Researcher: The target is a SnoaL-like domain-containing protein from Actinomycetes, and the binder is a nanobody.

Target sequence: MTTPLGQVQAFYTAARSADAVGLAKLLHPGFEAHTAPGMPCGAGGAFHGPDEALGRIWGAVYQEFETVPYPETWQETSDGTFVVTGHYRGTARSTGRAYEAEFVHLWRVADDKLSWLHQYTDTTRWNEALTPIERV

Starting design: QLQLVESGGGLVQAGGSMRLSCAASGTLRYYVVGWHRQAPGKQRELVAKIGFGGTKYDDSVKGRFTISRDNTKNTVYLQMNSLKVEDTAVYYCAASKSLRYEGLYWGQGTQVTVSS

The predicted pose of the binder on its target:
Amino acid sequence: MTTPLGQVQAFYTAARSADAVGLAKLLHPGFEAHTAPGMPCGAGGAFHGPDEALGRIWGAVYQEFETVPYPETWQETSDGTFVVTGHYRGTARSTGRAYEAEFVHLWRVADDKLSWLHQYTDTTRWNEALTPIERV
Amino acid sequence: QLQLVESGGGLVQAGGSMRLSCAASGTLRYYVVGWHRQAPGKQRELVAKIGFGGTKYDDSVKGRFTISRDNTKNTVYLQMNSLKVEDTAVYYCAASKSLRYEGLYWGQGTQVTVSS
């Protein structure tokens, strides 16, 4: 038996293993995503449906970063929104630079699928990682 | 269990073109799919990869090879143009559930021979 919280938790399990098929199975056909506008890789903005989100958010980010979202706190609002806080940790492939970016993910669940995501994150950390290290 | 079958290999003269096909036994939607090659006496190497975030190519084939997919036919293609003798190899299709491109399902391979 699945629960709404269990589906949100399953996202982080699939993301940790970079499980693209598993991620796709979690998403509602009507999935909507809103990511921080300053995200690199074209991953900032609004995205409609699982295919667009998988390709333009997670696929695009994973092509340029080896990174994992690490959830730290879990809360639920009275209207059923799940609030997950944590940090992305990883490296940018082009520069080899390590980075850490705080996030807040707001999730909604419909029909036992993830139906809505709003991401806030420290986009400065993401963009700095893509900048080559200056000569000393 | 996902099965992959390559076709389209054969003999071609240098400067020529060839298209390889990789047909899957089930949907390739949401898989990361790649073409690899192994020349005699060499290690198998990634040639091209297609996933959600787009395509990536080995520098030796950039501008000459194009990877593409048709999800309605569960097929991934490698269009090879301006072929060189050094492109001679067995070409393998591989697919992964993972964005890290790990835990690969492999095809049996198809021989490509480029003559001068």
């Amino acid at each position: 038996m699945t629960t709404p919280l269990g589906q949100v938790q399953a996202f982080y399990t699939a993301a940790r293993s970079a499980d693209a098929v598993g991620l796709a199975k979690l998403l509602h056909p009507g999935f909507e995503a809103h990511t921080a506008p300053g995200m690199p890789c074209g991953a900032g903005g609004a995205f409609h449906g699982p295919d667009e989100a998988l390709g333009r958010i997670w696929g695009a980010v994973y092509q340029e970063f080896e990174t994992v979202p690490y959830p730290e706190t879990w809360q639920e609002t009275s209207d059923g929104t799940f609030v997950v806080t944590g940090h992305y940790r990883g490296t940018a492939r082009s520069t080899g630079r390590a980075y850490e970016a705080e996030f807040v993910h707001l999730w909604r669940v419909a029909d036992d699928k993830l139906s809505w995501l709003h991401q806030y994150t420290d986009t400065t950390r993401w963009n700095e990682a893509l900048t080559p290290i200056e000569r000393v | 269990q996902l099965q992959l079958v390559e076709s389209g290999g054969g003999l071609v003269q240098a400067g020529g073109s060839m298209r390889l096909s990789c047909a899957a036994s089930g949907t390739l939607r949401y898989y990361v799919v790649g073409w690899h090659r192994q020349a005699p006496g060499k290690q198998r190497e990634l040639v091209a990869k297609i996933g959600f975030g787009g395509t990536k190519y080995d520098d030796s084939v950039k501008g000459r090879f194009t990877i593409s997919r048709d999800n309605t036919k569960n097929t991934v293609y490698l269009q090879m143009n301006s072929l060189k003798v050094e492109d001679t190899a067995v070409y393998y299709c591989a697919a992964s559930k993972s964005l890290r491109y790990e835990g690969l399902y492999w095809g049996q391979g198809t021989q490509v021979t480029v003559s001068s």

Numbering runs sequentially along each chain, without an antibody scheme. How does this design sit?

Modeller: Every structure and binding outcome here is a computer prediction rather than a measurement. All three binding loops meet a mostly helical patch. In CDR1, Arg29 forms a salt bridge with target Asp51, while Tyr30 and Tyr31 lie against target Val21. In CDR2, Phe52 covers target Ala20, Leu54 and Gly55, and Gly54 and Lys56 meet target Gln63. In CDR3, Lys97 and Leu99 make backbone hydrogen bonds to the target's Ala18 to Val21 stretch, and Arg100 reaches target Glu66.

Researcher: Each step starts from the best design so far, the incumbent. What does Arg100Tyr do?

Modeller: Arg100 hydrogen-bonds to target Tyr62 and the backbone of Arg16 and Ser17, rests on Ala18, and pairs with Glu66. Replacing it is predicted to weaken binding, so the starting design stays. The variant has no reliable pose, but in this setting tyrosine probably fails to make up for the lost charge and hydrogen bonds.

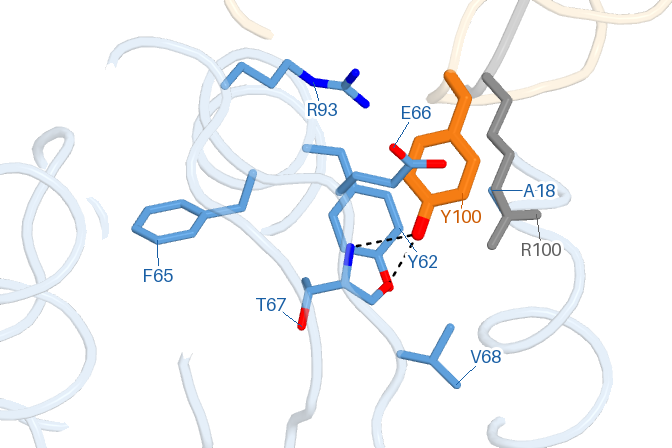
Arg100Tyr, with the old side chain gray, the new one orange, and target residues including Ala18, Tyr62 and Glu66 blue. Each close-up shows one of several predicted models, with close polar atoms joined by dashes; some don't hold up in repeat predictions, and the text doesn't count them.

Researcher: And Thr55Gln/Arg100Lys?

Modeller: Thr55 only grazes target Gln63, while Arg100 holds that network around target Glu66. The pair is a poorer predicted binder and is set aside. Its placement is uncertain. Lysine keeps the charge but lacks arginine's broad hydrogen-bonding group, which may matter, though Gln55 could also contribute.

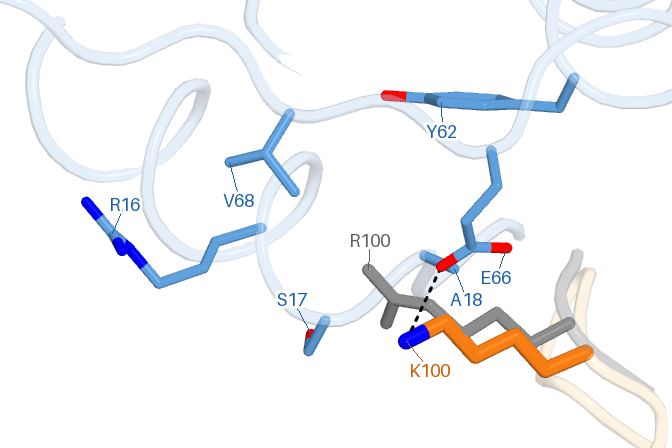
Arg100Lys beside target Arg16, Ser17, Tyr62 and Glu66.

Researcher: What about Lys56Ser/Arg100Ile?

Modeller: These replace the lysine lying against target Gln63 and the same arginine. Predicted binding is much weaker, and neither mutation is kept. No dependable pose emerges. Isoleucine's side chain can form neither salt bridges nor hydrogen bonds, and serine has little reach, so both could cost contacts.

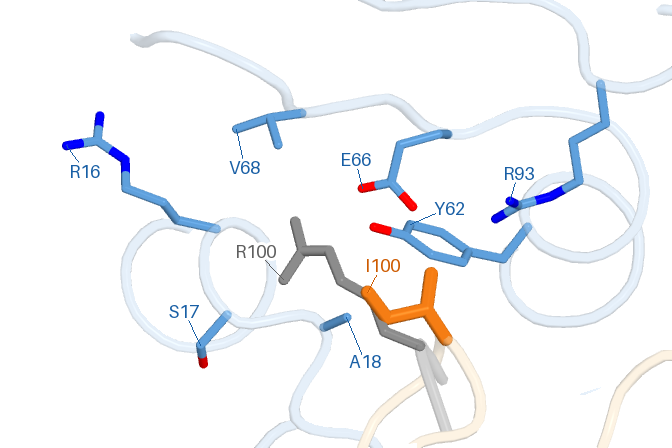
Arg100Ile laid onto the earlier design's pose, near target Ala18, Tyr62 and Glu66.

Researcher: How does Leu99Thr fare?

Modeller: Leu99 sits against target Ala18, Ala20 and Tyr62, with a backbone hydrogen bond to Ala18. This single mutation is predicted to destabilize the complex greatly, so leucine stays. The new geometry is unclear, but threonine is shorter, polar and branched near the backbone, and probably covers this nonpolar patch poorly.

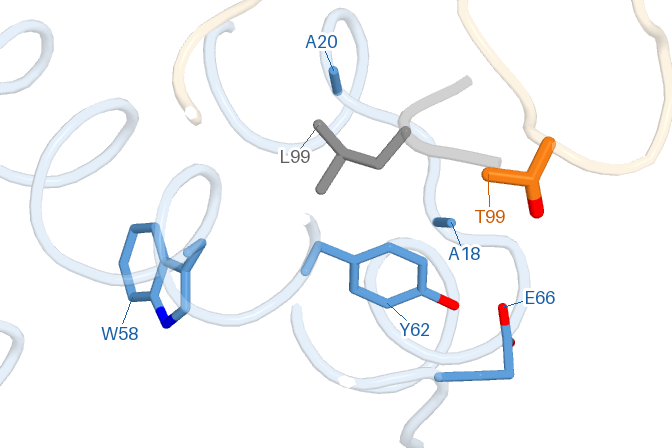
Leu99Thr laid onto the earlier design's pose, near target Ala18, Ala20, Trp58 and Tyr62.

Researcher: What happens with Tyr30Val/Ser98Leu?

Modeller: Tyr30 touches target Val21, Ala24 and Leu54 and hydrogen-bonds to Asp51. Ser98 just brushes target Ser17 and Ala18. The pair is expected to reduce affinity sharply and is dropped. Without a trustworthy pose, losing the aromatic ring and crowding the target loop are both plausible causes.

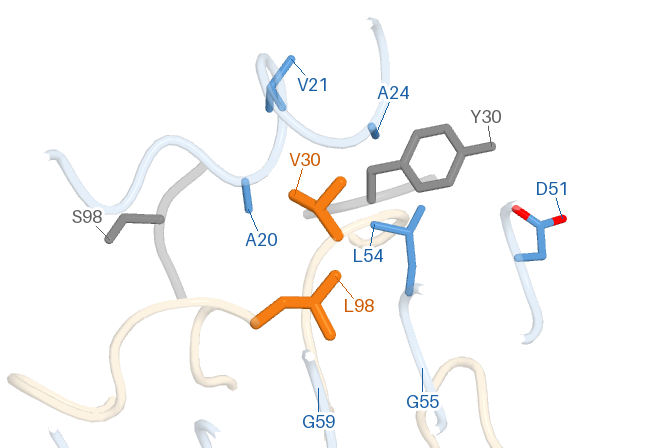
Tyr30Val/Ser98Leu with target Val21, Ala24, Asp51 and Leu54.

Researcher: And Gly51Phe?

Modeller: Gly51, in CDR2, has no consistent contact with the target. The mutation is predicted to strengthen binding, and this variant becomes the incumbent. Phe51 lies on target Ala20, Leu54 and Gly59, probably burying surface that glycine leaves open, since small target residues let a ring approach the helices closely. Nearby contacts shift too: binder Tyr30 loses its hydrogen bond to target Asp51, and binder Phe52 reaches target Ala24.

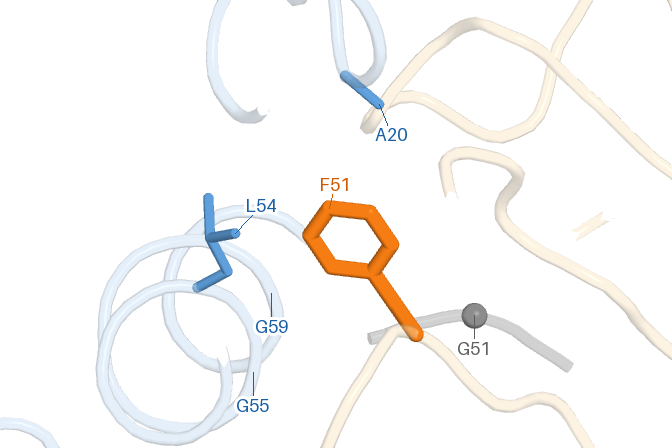
Gly51Phe with target Ala20, Leu54, Gly55 and Gly59.

Researcher: With Phe51 in place, what does Lys97Met do?

Modeller: Lys97 leans on target Val21 and bonds backbone to backbone with Ala20. The variant is a poorer predicted binder, so lysine remains. Methionine preserves both contacts, leaving no local explanation. Binder Phe51 does trade target Ala20 and Leu54 for Gly55 and Gln63, so the cost may be indirect.

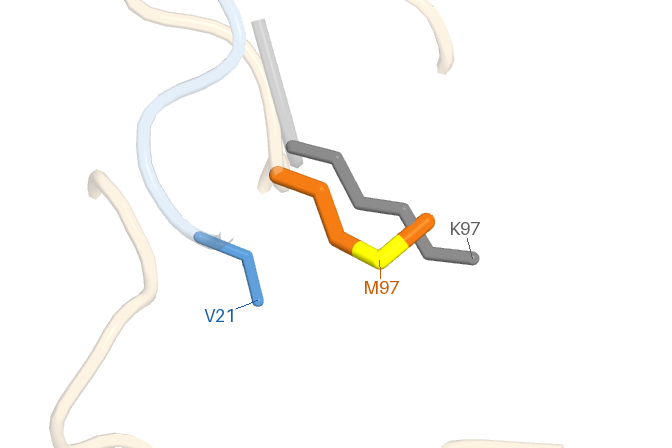
Lys97Met beside target Val21.

Researcher: What about Phe52Val/Arg100Tyr?

Modeller: Phe52 now touches target Ala24, Asp51 and Leu54, and Arg100 still engages target Arg16, Ser17, Ala18 and Glu66. Together the mutations are predicted to stabilize the complex, and both carry forward. Val52 touches target Leu54. Tyr100 lies against target Ala18, Tyr62, Glu66 and Arg93 and hydrogen-bonds to the backbone of Thr67. Binder Tyr30 also regains its bond to target Asp51. Since Arg100Tyr alone is unfavorable in the starting design, the gain may come from a smaller neighbor for Phe51, but no variant isolates that.

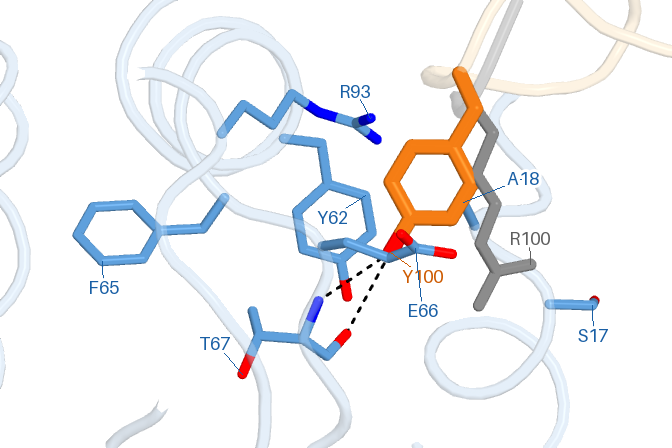
Arg100Tyr with target Tyr62, Glu66, Thr67 and Arg93.

Researcher: How does Phe51Tyr compare?

Modeller: Phe51 covers target Ala20, Leu54, Gly55 and Gly59. Adding the hydroxyl is expected to reduce affinity, so phenylalanine stays. Tyr51 keeps target Gly59 and reaches Gln63 but leaves the other three, suggesting that a polar tip fits this nonpolar spot poorly. A new salt bridge from binder Lys56 to target Glu64 apparently cannot compensate.

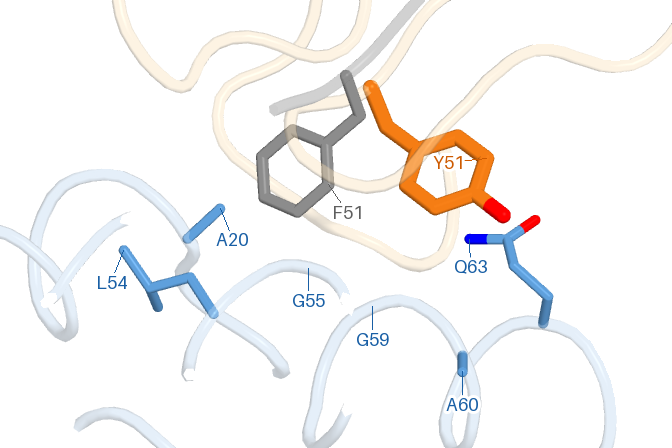
Phe51Tyr with target Ala20, Leu54, Gly59 and Gln63.

Researcher: And Ser98Met/Leu99Met?

Modeller: Ser98 lightly touches target Ser17 and Ala18, while Leu99 nestles among target Ala18, Ala20, Trp58 and Tyr62. Predicted binding is far weaker, and the incumbent stands. The variant cannot be placed with confidence. Methionine may be too bulky at 98, too flexible to reproduce leucine's fit at 99, or both.

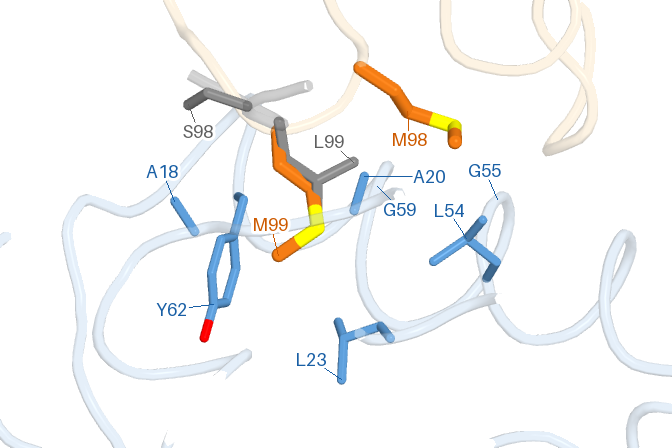
Ser98Met/Leu99Met near target Ala18, Ala20, Leu54 and Tyr62.

Researcher: What does Gly53Asp/Tyr100Arg do?

Modeller: Gly53 only skims target Gly55, and Tyr100 contacts target Ala18, Tyr62, Glu66, Thr67 and Arg93. The pair is expected to enhance affinity and becomes the incumbent. Asp53 forms a salt bridge with target Arg56, while Arg100 recovers its bridge to target Glu66 and its bonds to the backbone of Arg16 and Ser17. Matching charges at two sites probably helps, though their shares cannot be separated.

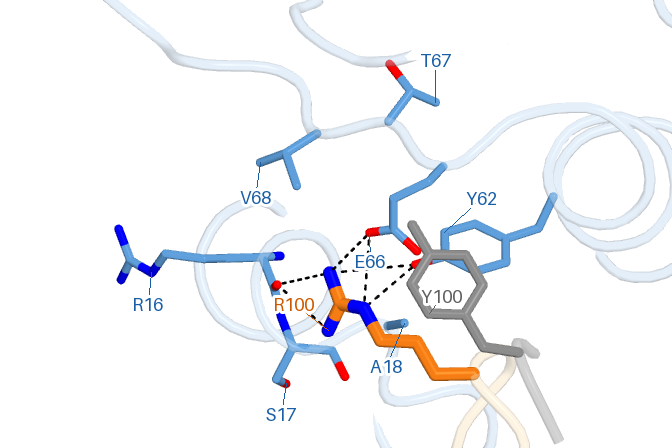
Tyr100Arg with target Arg16, Ser17, Tyr62 and Glu66.

Researcher: From there, what about Lys56Ser/Leu99Val?

Modeller: Lys56 rests on target Gln63. Leu99 bonds to the backbone of target Ala18 and touches Ala20, Trp58 and Tyr62. This is a much poorer predicted binder and is discarded. There is no reliable pose, but valine is short and branches early like threonine, making position 99 the likelier cause.

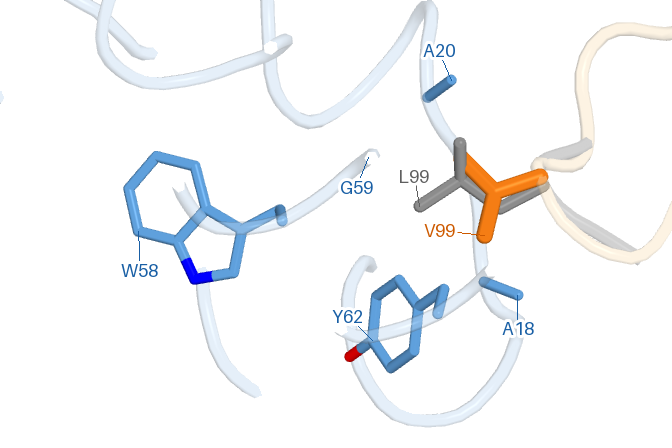
Leu99Val with target Ala18, Ala20, Trp58 and Tyr62.

Researcher: How about Phe51Pro/Arg100Ile?

Modeller: Phe51 covers the patch around target Leu54, and Arg100 links the target's Arg16 and Ser17 backbone with Glu66. The mutations are predicted to destabilize the complex severely, so neither is kept. Pro51 makes no lasting contact, Ile100 touches only target Tyr62, and binder Asp53 loses its salt bridge. Stripping contacts from two loops at once probably explains the size of the effect.

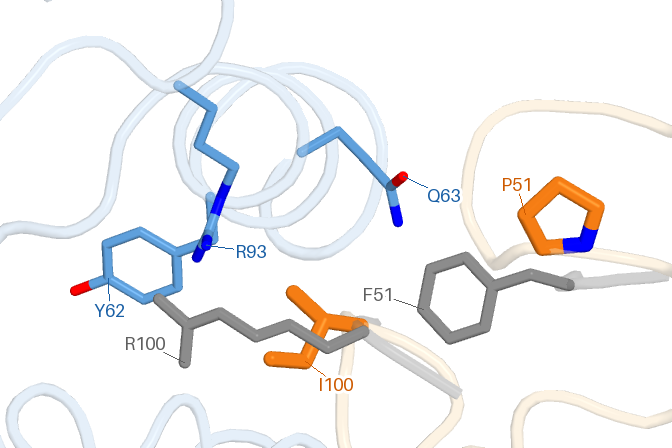
Phe51Pro/Arg100Ile, with the old binder laid onto the new pose, near target Tyr62, Gln63 and Arg93.

Researcher: What does Lys56Asn do by itself?

Modeller: Lys56 lies against target Gln63. Predicted binding is essentially unchanged, and the incumbent keeps lysine. Asn56 scarcely reaches Gln63, which suggests that this contact contributes little.

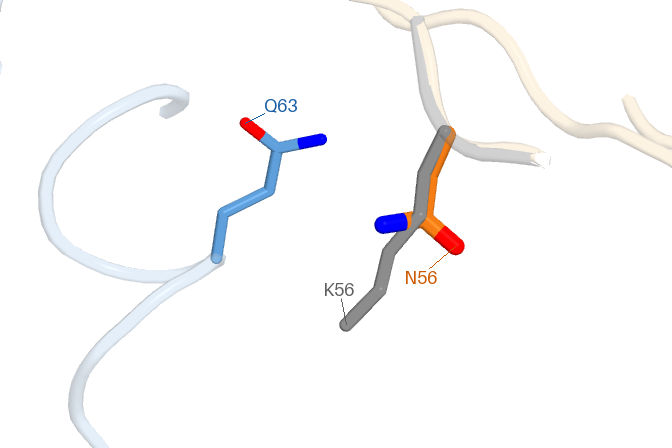
Lys56Asn beside target Gln63.

Researcher: And Lys56Arg/Gly103Asn?

Modeller: Lys56 has that same contact, while Gly103 in CDR3 has no steady partner on the target. Expected affinity is about the same, so the incumbent holds. Binder Arg56 keeps target Gln63 and adds a salt bridge to Glu64, Asn103 stays unengaged, and binder Ser98 loses a hydrogen bond to target Ala18. The new bridge may gain little over contact with water, or the changes may cancel.

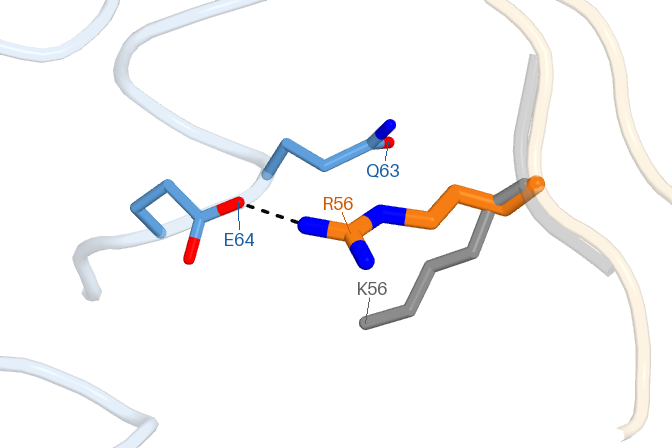
Lys56Arg with target Gln63 and Glu64.

Researcher: How does Asp53Gly/Leu99Gln fare?

Modeller: Asp53 pairs with target Arg56, and Leu99 sits among target Ala20, Trp58 and Tyr62 while bonding to the backbone of Ala18. The mutations are expected to reduce affinity substantially, and both are dropped. Gly53 merely grazes target Gly55 and Gly59. Gln99 keeps most of leucine's contacts but not target Trp58, and binder Phe51 slips off target Ala20 and Leu54. The missing salt bridge and a polar amide in a nonpolar site could each contribute.

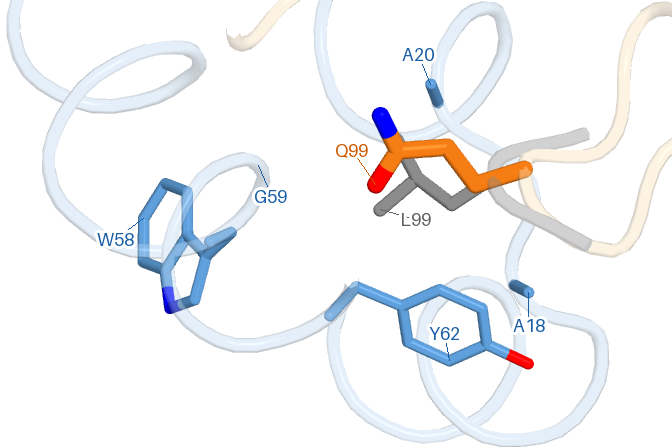
Leu99Gln with target Ala18, Ala20, Trp58 and Tyr62.

Researcher: What happens with Ser98Gly?

Modeller: In the incumbent, Ser98 hydrogen-bonds to the backbone of target Ala18. Glycine is predicted to weaken binding greatly, so serine stays. No convincing pose results. The bond alone is an unlikely explanation, because Lys56Arg/Gly103Asn loses it with little net effect. Glycine may instead loosen CDR3 between two residues that bond to the target through their backbones.

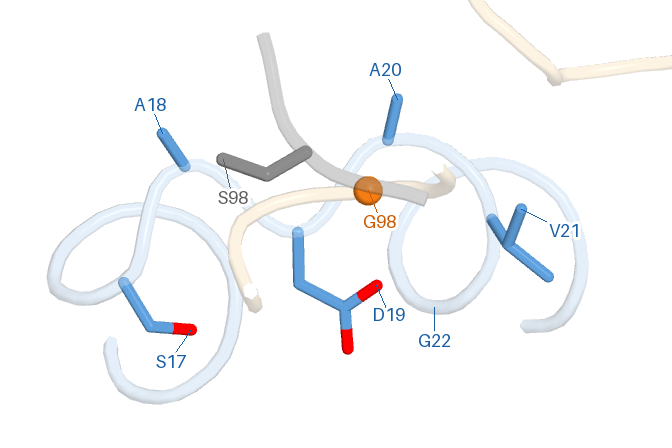
Ser98Gly laid onto the earlier design's pose, near target Ser17, Ala18, Asp19 and Ala20.

Researcher: What about Arg29Asn/Leu99Ile?

Modeller: Arg29 forms a salt bridge with target Asp51, and Leu99 engages target Ala18, Ala20, Trp58 and Tyr62. Predicted binding is far weaker, leaving the incumbent in place. Asn29 only brushes target Val21. Ile99 keeps the backbone bond and target Tyr62 but loses Ala20 and Trp58, and binder Asp53 lets go of target Arg56. Two lost salt bridges and isoleucine's different branching probably share the cost.

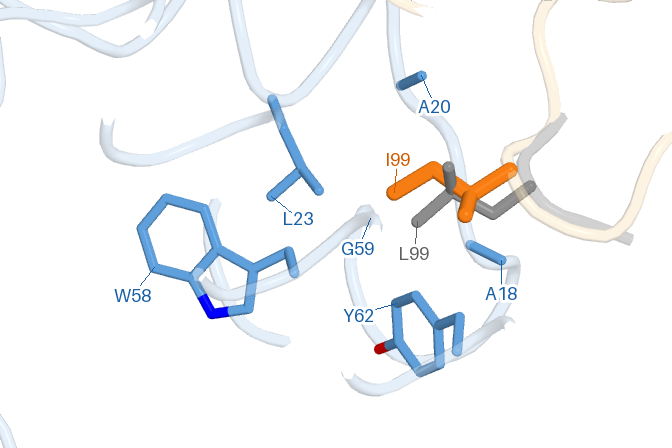
Leu99Ile with target Ala18, Ala20, Trp58 and Tyr62.

Researcher: Which design ranks highest overall?

Modeller: The one carrying Gly51Phe/Phe52Val/Gly53Asp, with arginine back at 100. It is a far better predicted binder than the start, and its interface is modelled with confidence.

Final design: QLQLVESGGGLVQAGGSMRLSCAASGTLRYYVVGWHRQAPGKQRELVAKIFVDGTKYDDSVKGRFTISRDNTKNTVYLQMNSLKVEDTAVYYCAASKSLRYEGLYWGQGTQVTVSS

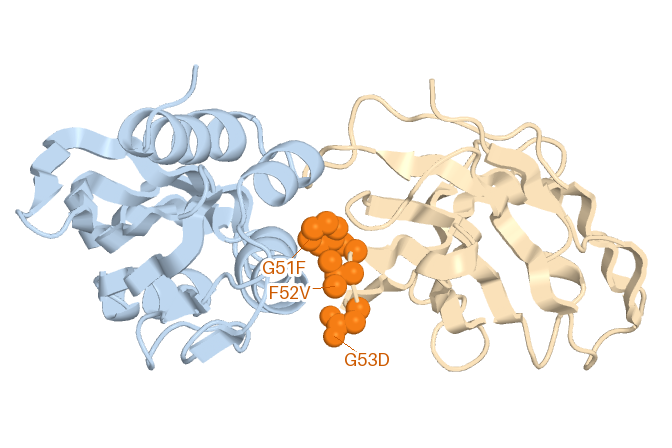
The final complex, with the target pale blue, the binder pale orange, and the side chains changed by Gly51Phe/Phe52Val/Gly53Asp as orange spheres.

Researcher: What does this target want from a binder?

Modeller: The predictions favor a closely fitted nonpolar center: binder Phe51 over target Ala20, Leu54, Gly55 and Gly59, and binder Leu99 against target Ala20, Trp58 and Tyr62. Around it they favor matched charges, with binder Arg29, Asp53 and Arg100 meeting target Asp51, Arg56 and Glu66, respectively. Binder Lys97 and Ser98 hold CDR3 along the target backbone, while aromatic Tyr30 and compact Val52 lie by target Asp51. Support for binder positions 29, 30, 52 and 53 comes only from paired mutations, and position 56 appears tolerant.

The predictions argue against replacing Leu99, even with similar nonpolar residues, against glycine or bulk at 98, and against methionine at 97. Position 51 does best with a ring that has no polar tip. At 100, variants with lysine or isoleucine fare poorly and tyrosine gives mixed results, so arginine is the favored choice.